A tyrosine on a loop just ahead of a short helix lies amid the site on our target, the molybdopterin synthase sulfur carrier subunit from Chloroflexota. The binder is an antibody Fv, numbered sequentially along each chain. Every structure and outcome here is a model's prediction, not an experimental finding.

Target: MTTVHVRLYAGLQDMIGARDIDMDLPAGATVARLREQLGQQYPVVQAFLPVLVCAVDEEYVPNEHVLREGDRVALIPPVSGGR

Starting antibody: VH: EVQLVQSGAEVKKPGASVKVSCKASGYTFTDYDMYWVRQAPGQGLEWIGEILPPLGFYNFNEKFKSRATLTVDTSTSTAYLELSSLRSEDTAVYYCARTNRPTYWGQGTLVTVSS VL: DIQMTQSPSSLSASVGDRVTITCKASQNIYIFLAWFQQKPGKAPKGLIYSASKLQSGVPSRFSGSGSGTDFTLTISSLQPEDFATYYCQQSLIYPYTFGQGTKVEIK

Here is the predicted structure of the unmutated complex.
Amino acid sequence: MTTVHVRLYAGLQDMIGARDIDMDLPAGATVARLREQLGQQYPVVQAFLPVLVCAVDEEYVPNEHVLREGDRVALIPPVSGGR
Amino acid sequence: EVQLVQSGAEVKKPGASVKVSCKASGYTFTDYDMYWVRQAPGQGLEWIGEILPPLGFYNFNEKFKSRATLTVDTSTSTAYLELSSLRSEDTAVYYCARTNRPTYWGQGTLVTVSS
Amino acid sequence: DIQMTQSPSSLSASVGDRVTITCKASQNIYIFLAWFQQKPGKAPKGLIYSASKLQSGVPSRFSGSGSGTDFTLTISSLQPEDFATYYCQQSLIYPYTFGQGTKVEIK
């Protein structure tokens, strides 16, 4: 099991009722798995998770990025124009 | 009680820079995101950018990206907006705002850019 | 950028009137919409977040509805202190954007 620390941007905080959550993931899990598991745990945000982008340690990462124990993960709004 | 207290009004010449401060109290500074908005005289609201303490992550309206800097000092619970290469159209009231649950706004800082 | 268009740009109303202001987004923003009130010379004040949720301390005569692209702010019985300019704002995609505002004036 790998535990990551997820910071939610203000829009998701309103729906989930928390600023930060700790998530336990299978060893070797990717960002894609994080989104899936978060949506299962909090169905109210499931439809919105694909719109958001993921950052680890202040750098944008793709869905295929492998998460490590203790990673600080942020789910944040995309930038218009995609970069 | 939550308060956002901004620095005082500034008068600047074109080409100068301004740095506006926003001191937060009454809440845990690193628990909330902070954004900046400006309002030109008689005009609507324009979002400048956002910073997410303690992560240090931020984003800008592309219009300001080359001229704006957002920073925080978590030891003093203070956010800063710096805007460089000022033009007359940058004359506005600049607001800081803590986002969500509930939203609180600073009192505003008038920045006047004139020759 | 997501364009936010408010209607009307201004309106005149009397105390006790029901006032409805609409906000249209240029693309789907789900429920990531807030409403703000601003009086002359003052900072904006939050009214509604997540399209329909009332911020703490806001009178119950204010309500919000809608999702997707079409949103409404309603004041059920206008009070003297409600004469102000109202703004909607989306918070789904950077840059966050405001509507142009709706000025509510005394008739």
């Amino acid at each position: 099991m790998t535990t990551v620390h997820v910071r939610l941007y203000a829009g998701l905080q309103d729906m989930i009722g928390a600023r930060d959550i700790d998530m336990d993931l299978p060893a070797g899990a990717t960002v894609a798995r994080l989104r899936e598991q978060l949506g299962q745990q909090y169905p109210v945000v499931q439809a919105f998770l694909p719109v958001l982008v993921c950052a680890v340690d202040e750098e944008y990462v793709p869905n295929e990025h492998v998460l490590r124990e203790g990673d600080r993960v942020a789910l944040i709004p995309p930038v218009s124009g995609g970069r | 009680e939550v308060q956002l207290v901004q620095s005082g009004a500034e008068v600047k010449k074109p080409g100068a820079s301004v740095k506006v401060s926003c001191k937060a109290s009454g809440y845990t500074f690193t628990d909330y995101d902070m954004y900046w908005v400006r309002q030109a005289p008689g005009q609507g609201l324009e979002w400048i950018g956002e910073i997410l303490p303690p992560l240090g992550f931020y984003n800008f309206n592309e219009k300001f990206k080359s001229r704006a800097t957002l920073t925080v000092d978590t030891s003093t619970s203070t956010a800063y907006l710096e805007l460089s290469s000022l033009r007359s159209e940058d004359t506005a009231v600049y607001y800081c705002a803590r986002t969500n649950r509930p939203t609180y706004w600073g009192q505003g800082t008038l920045v006047t850019v004139s020759s | 950028d997501i364009q936010m268009t408010q209607s009307p740009s201004s309106l005149s109303a009397s105390v006790g009137d029901r006032v409805t202001i609409t906000c249209k987004a240029s693309q789907n923003i789900y429920i990531f919409l807030a409403w703000f009130q601003q009086k002359p010379g003052k900072a904006p004040k939050g009214l509604i977040y997540s399209a329909s949720k009332l911020q703490s301390g806001v009178p119950s005569r204010f309500s919000g509805s809608g999702s997707g692209t079409d949103f409404t702010l309603t004041i059920s019985s206008l009070q003297p202190e409600d004469f102000a300019t109202y703004y909607c704002q989306q918070s789904l995609i950077y840059p966050y954007t405001f509507g142009q505002g709706t000025k509510v004036e005394i008739k």

That tyrosine, target Y9, meets the light chain, as do target M15, F48, V51 and the P77–S80 tail. The heavy chain forms salt bridges with target R7, D14 and R19. Each mutant is built on and compared with the reference, the best design so far.

Q: What does heavy-chain N100D + R101D do?

A: It is expected to hurt badly. In the reference, N100 rests against target A10, and R101 forms a salt bridge with target D14. The mutant cannot be placed reliably, so no new contacts explain the loss.

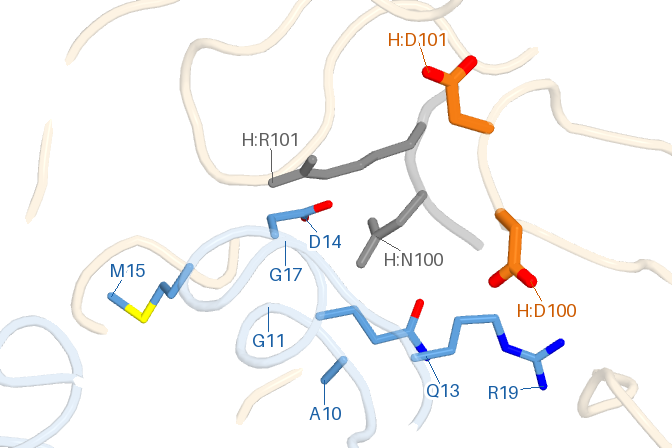
Heavy-chain N100D + R101D near target A10 and D14, with old side chains gray, new ones orange and target residues blue. Only one of the repeated predictions is pictured each time, with dashes for its possible hydrogen bonds; the text counts only contacts that most of the models share.

Q: How about heavy-chain D33G + light-chain L92Y?

A: This pair, too, is expected to hurt greatly, and its pose is uncertain. Glycine removes the carboxylate that pairs with target R7, while tyrosine puts a larger, more polar group where leucine meets target V51. Either could be responsible.

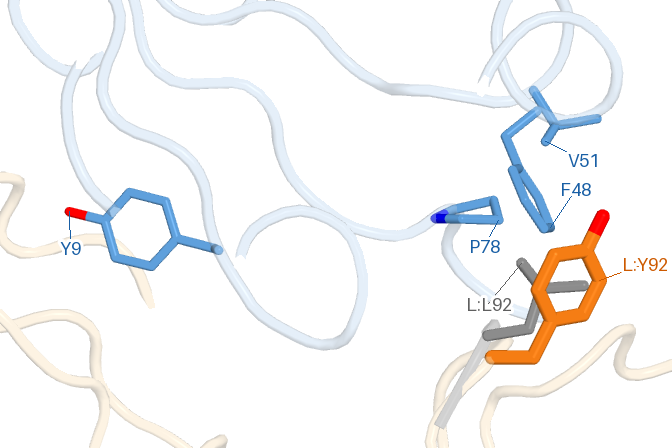
Light-chain L92Y beside target Y9, F48, V51 and P78.

Q: And light-chain L92F + P95T?

A: Expect it to hurt severely. L92 leans on target V51, whereas P95 only grazes target S80. A ring may crowd position 92, or losing proline may loosen CDR-L3, but there is no dependable pose to tell us.

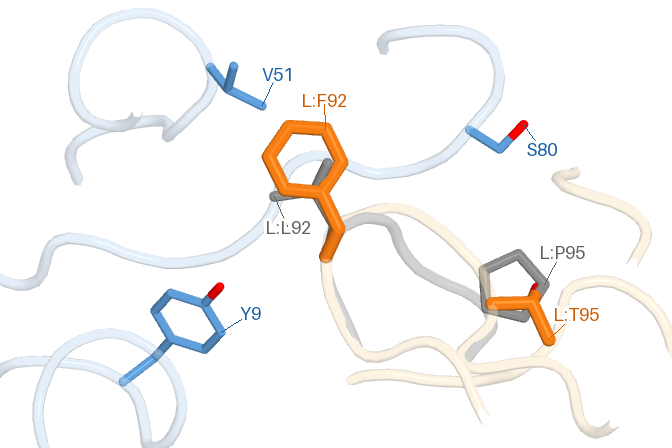
Light-chain L92F + P95T with target Y9, V51 and S80.

Q: What follows from heavy-chain L52F + R101D?

A: It is expected to hurt a great deal. L52, which skims target I76, grows bulkier, and the arginine paired with target D14 disappears. With the mutant's placement unresolved, the cause stays open.

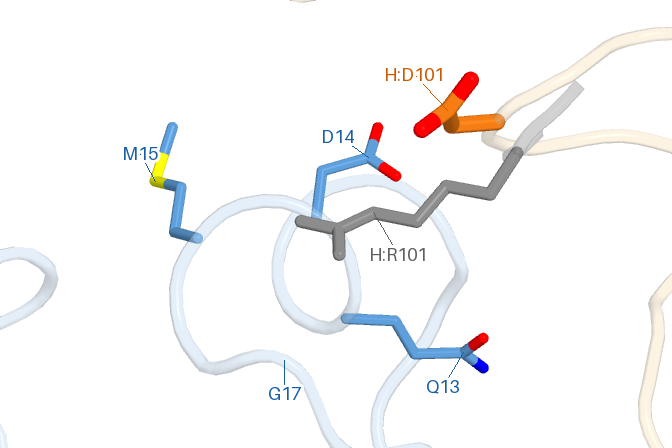
Heavy-chain R101D near target Q13, D14 and M15.

Q: What about heavy-chain P53D + R101N?

A: This is expected to help greatly, and it becomes the reference. N101 replaces the salt bridge to target D14 with side-chain and backbone hydrogen bonds. D53 just reaches target R19, where proline had no lasting contact.

Nearby, heavy-chain D33 switches its salt bridge from target R7 to R19 and settles against Y9. Heavy-chain D31 gives up pairing with target R19 and gains a backbone hydrogen bond to target Q13. A more negative surface may suit these arginines, but neither substitution can be credited alone.

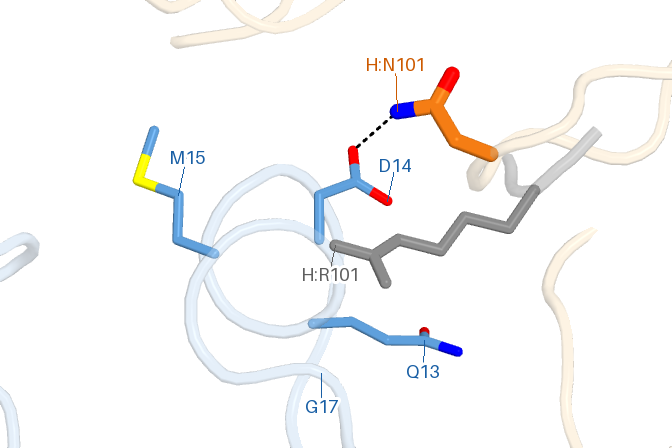
Heavy-chain R101N near target Q13, D14 and M15.

Q: How does heavy-chain F57W + light-chain F32R fare?

A: The pair is expected to hurt badly. W57 keeps target Y60 and I76 but loses A55 and E58. R32 retains target G11 and F48 and hydrogen-bonds to the A10 backbone, yet loses M15. Heavy-chain N100 also trades hydrogen bonds with target A10 and D14 for one with Q13. Putting a charge into a greasy patch is a plausible cost.

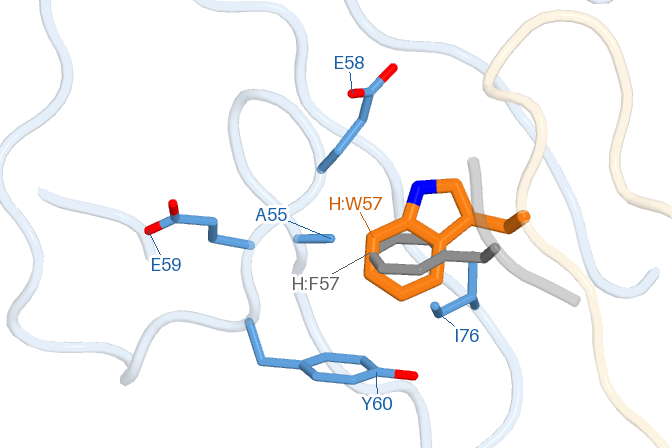
Heavy-chain F57W against target A55, E58, Y60 and I76.

Q: What would you predict for heavy-chain N101D + light-chain S50N?

A: It is expected to help, and both substitutions enter the reference. D101 loses the hydrogen bonds to target D14 and now scarcely meets it. Light-chain position 50, which only brushed target D14 and M15, now hydrogen-bonds to the G11 backbone.

Heavy-chain D33 regains target R7, heavy-chain N59 bonds to target Y60, and light-chain F32 packs against target Y9. Meanwhile, heavy-chain D33 and L52 leave Y9, and heavy-chain D31 leaves target Q13. Asparagine's longer reach at position 50, together with this rearrangement, may outweigh the losses.

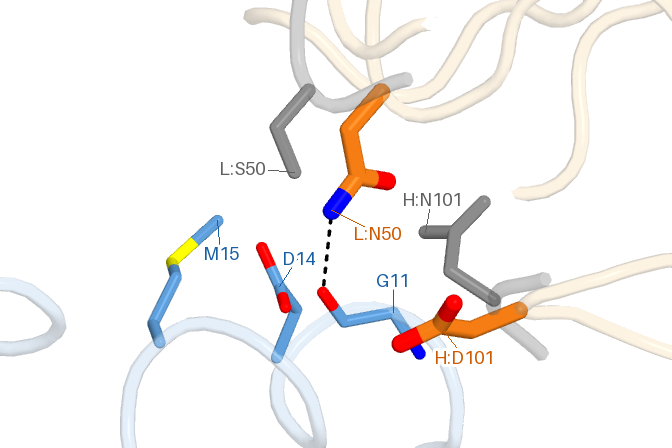
Heavy-chain N101D + light-chain S50N around target G11, D14 and M15.

Q: Where does heavy-chain P54E + light-chain Y49H take us?

A: It is expected to make little difference, so the reference stands. P54 grazes target R72, and E54 grazes both R7 and R72 without forming a salt bridge. H49 swaps packing against target D14 for a hydrogen bond, while heavy-chain D101 gains packing there. The exchange appears roughly even.

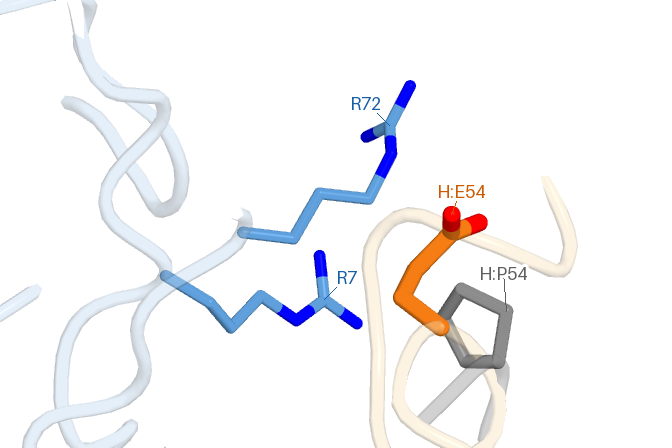
Heavy-chain P54E near target R7 and R72.

Q: What happens with heavy-chain D31A + L55A?

A: These alanines are expected to hurt severely. D31 sits near the like-charged target D20 but makes backbone hydrogen bonds to target R7 and R19; A31 merely brushes R19. Shortening L55 removes glancing contacts with target R72 and A74, leaving E58. Light-chain K53 also loses its salt bridge to target D14, suggesting a disturbance across the interface.

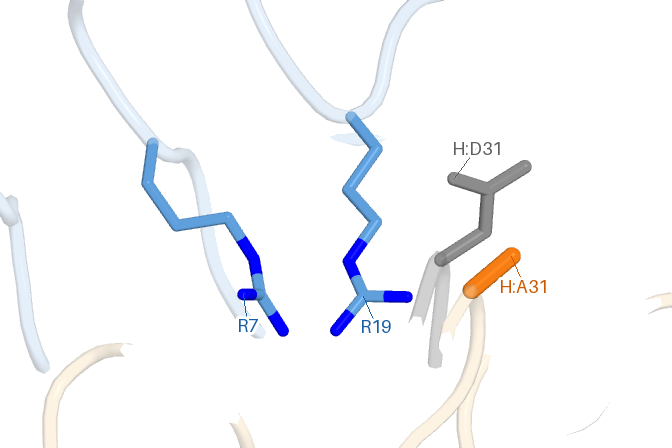
Heavy-chain D31A beside target R7 and R19.

Q: Suppose we take heavy-chain D33Q + light-chain I31D?

A: Expect that to hurt greatly, with no trustworthy pose. D33 bridges target R7 and R19, and I31 lies against target M15 and F48. The pair probably removes charge where it is useful and adds it where the surface is nonpolar.

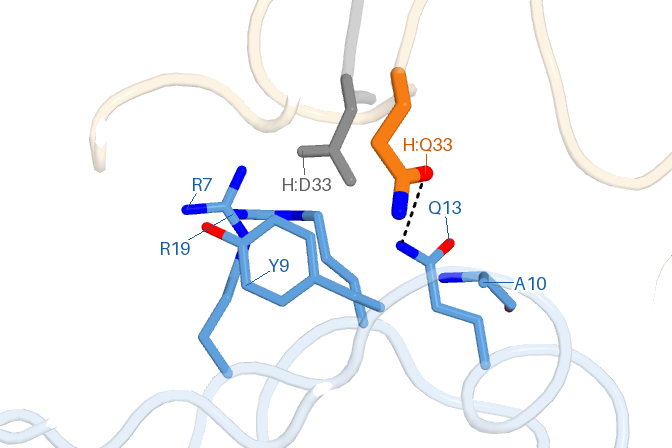
Heavy-chain D33Q among target R7, Y9 and R19.

Q: What of heavy-chain F57Y + light-chain Y30K?

A: It is expected to hurt badly. F57 nestles against target E58, Y60 and I76, while Y30 covers target F48 and V51. The added hydroxyl may fit poorly, or lysine may be a poor stand-in for a ring; no settled pose distinguishes these ideas.

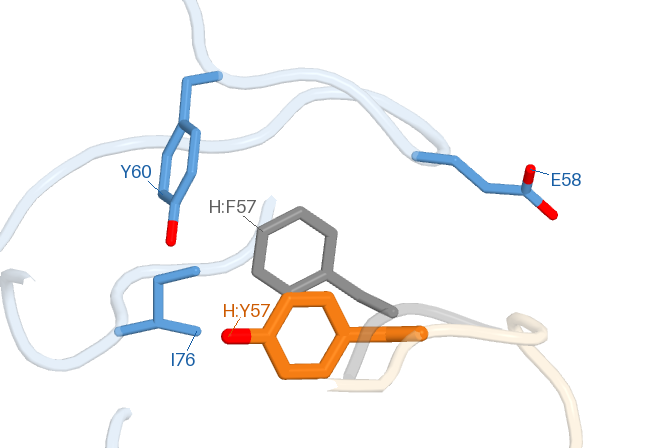
Heavy-chain F57Y with target E58, Y60 and I76.

Q: How would heavy-chain L52F + light-chain Y94R do?

A: Together they are expected to hurt a great deal, leaving the placement uncertain. L52 now packs against target I76. Y94 lies on target P77 and V79, its backbone hydrogen-bonded to those of P78 and S80. Arginine might unsettle that pairing, and phenylalanine might crowd I76.

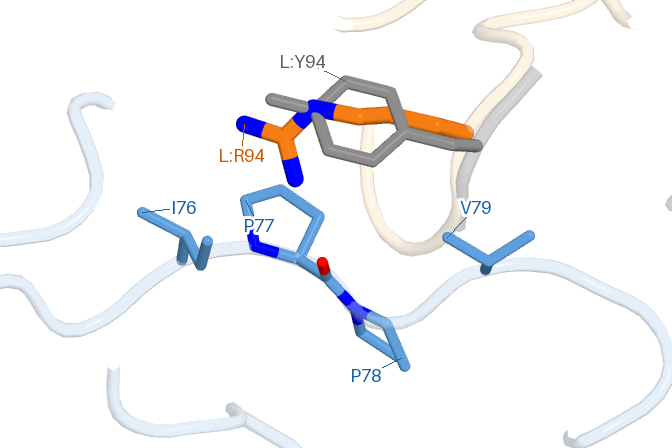
Light-chain Y94R along target I76, P77, P78 and V79.

Q: And heavy-chain F57A + T99N?

A: This mutant is expected to hurt severely and yields no reliable pose. Alanine removes the ring that meets target E58, Y60 and I76, a likely cost. T99 has no persistent target contact, though replacing it could reshape CDR-H3.

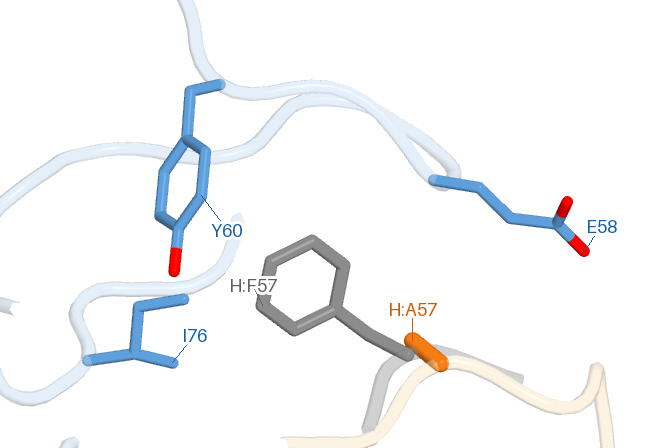
Heavy-chain F57A facing target E58, Y60 and I76.

Q: What does heavy-chain G56S + N100F bring?

A: It is expected to hurt, plainly but not drastically. Position 56 skims target E58 either way, whereas F100 loses asparagine's contact with target A10 and finds no stable replacement. The ring may not fit there.

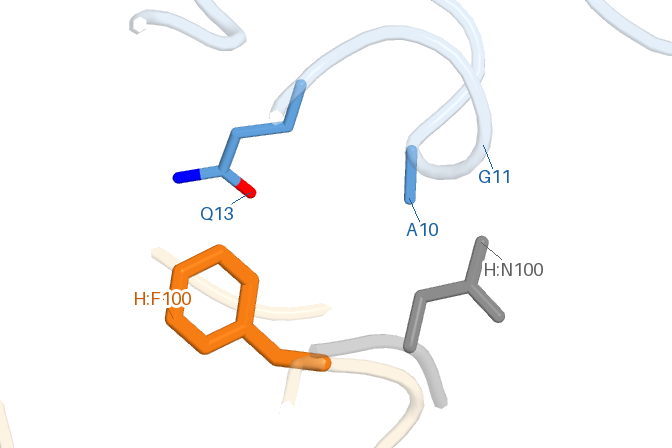
Heavy-chain N100F near target A10, G11 and Q13.

Q: How about heavy-chain N100I + light-chain F32I?

A: Expect it to hurt greatly. N100 meets target A10, and F32 spans target Y9, G11, L12, M15 and F48. The new arrangement is unclear, but a branched isoleucine probably cannot cover what the flat ring does.

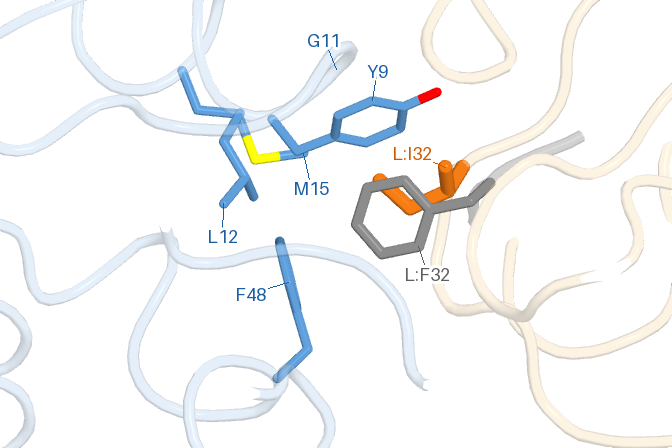
Light-chain F32I among target Y9, G11, L12, M15 and F48.

The best design overall carries heavy-chain P53D + R101D + light-chain S50N. It is predicted to be far better than the start, with moderate confidence in its modelled interface.

Final antibody: VH: EVQLVQSGAEVKKPGASVKVSCKASGYTFTDYDMYWVRQAPGQGLEWIGEILDPLGFYNFNEKFKSRATLTVDTSTSTAYLELSSLRSEDTAVYYCARTNDPTYWGQGTLVTVSS VL: DIQMTQSPSSLSASVGDRVTITCKASQNIYIFLAWFQQKPGKAPKGLIYNASKLQSGVPSRFSGSGSGTDFTLTISSLQPEDFATYYCQQSLIYPYTFGQGTKVEIK

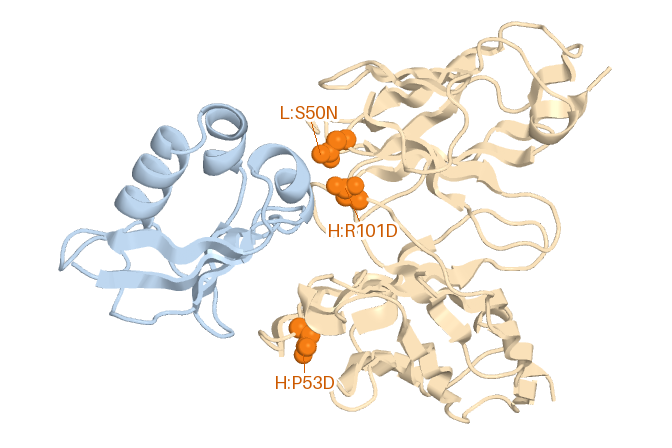
The final complex, with the target pale blue, the binder pale orange and side chains that differ from the start as orange spheres.

So what does this target want? Since substitutions come in pairs, each positional lesson is an inference. The predictions favor aromatic light-chain Y30 and F32, with aliphatic I31 and L92, over the target's Y9, M15, F48 and V51 patch. They favor light-chain Y94 along the target's tail, and heavy-chain L52 and F57 against target I76.

On the polar side, they favor aspartates at heavy-chain 31 and 33, and perhaps 53, near target R7 and R19. Asparagines at light-chain 50 and heavy-chain 100 suit the start of the target helix. Target D14 can pair with light-chain K53, so heavy-chain 101 need not be positive. The predictions argue against charging the nonpolar patch, stripping away its covering rings, enlarging the contacting leucines or neutralizing the aspartates that face the target's arginines.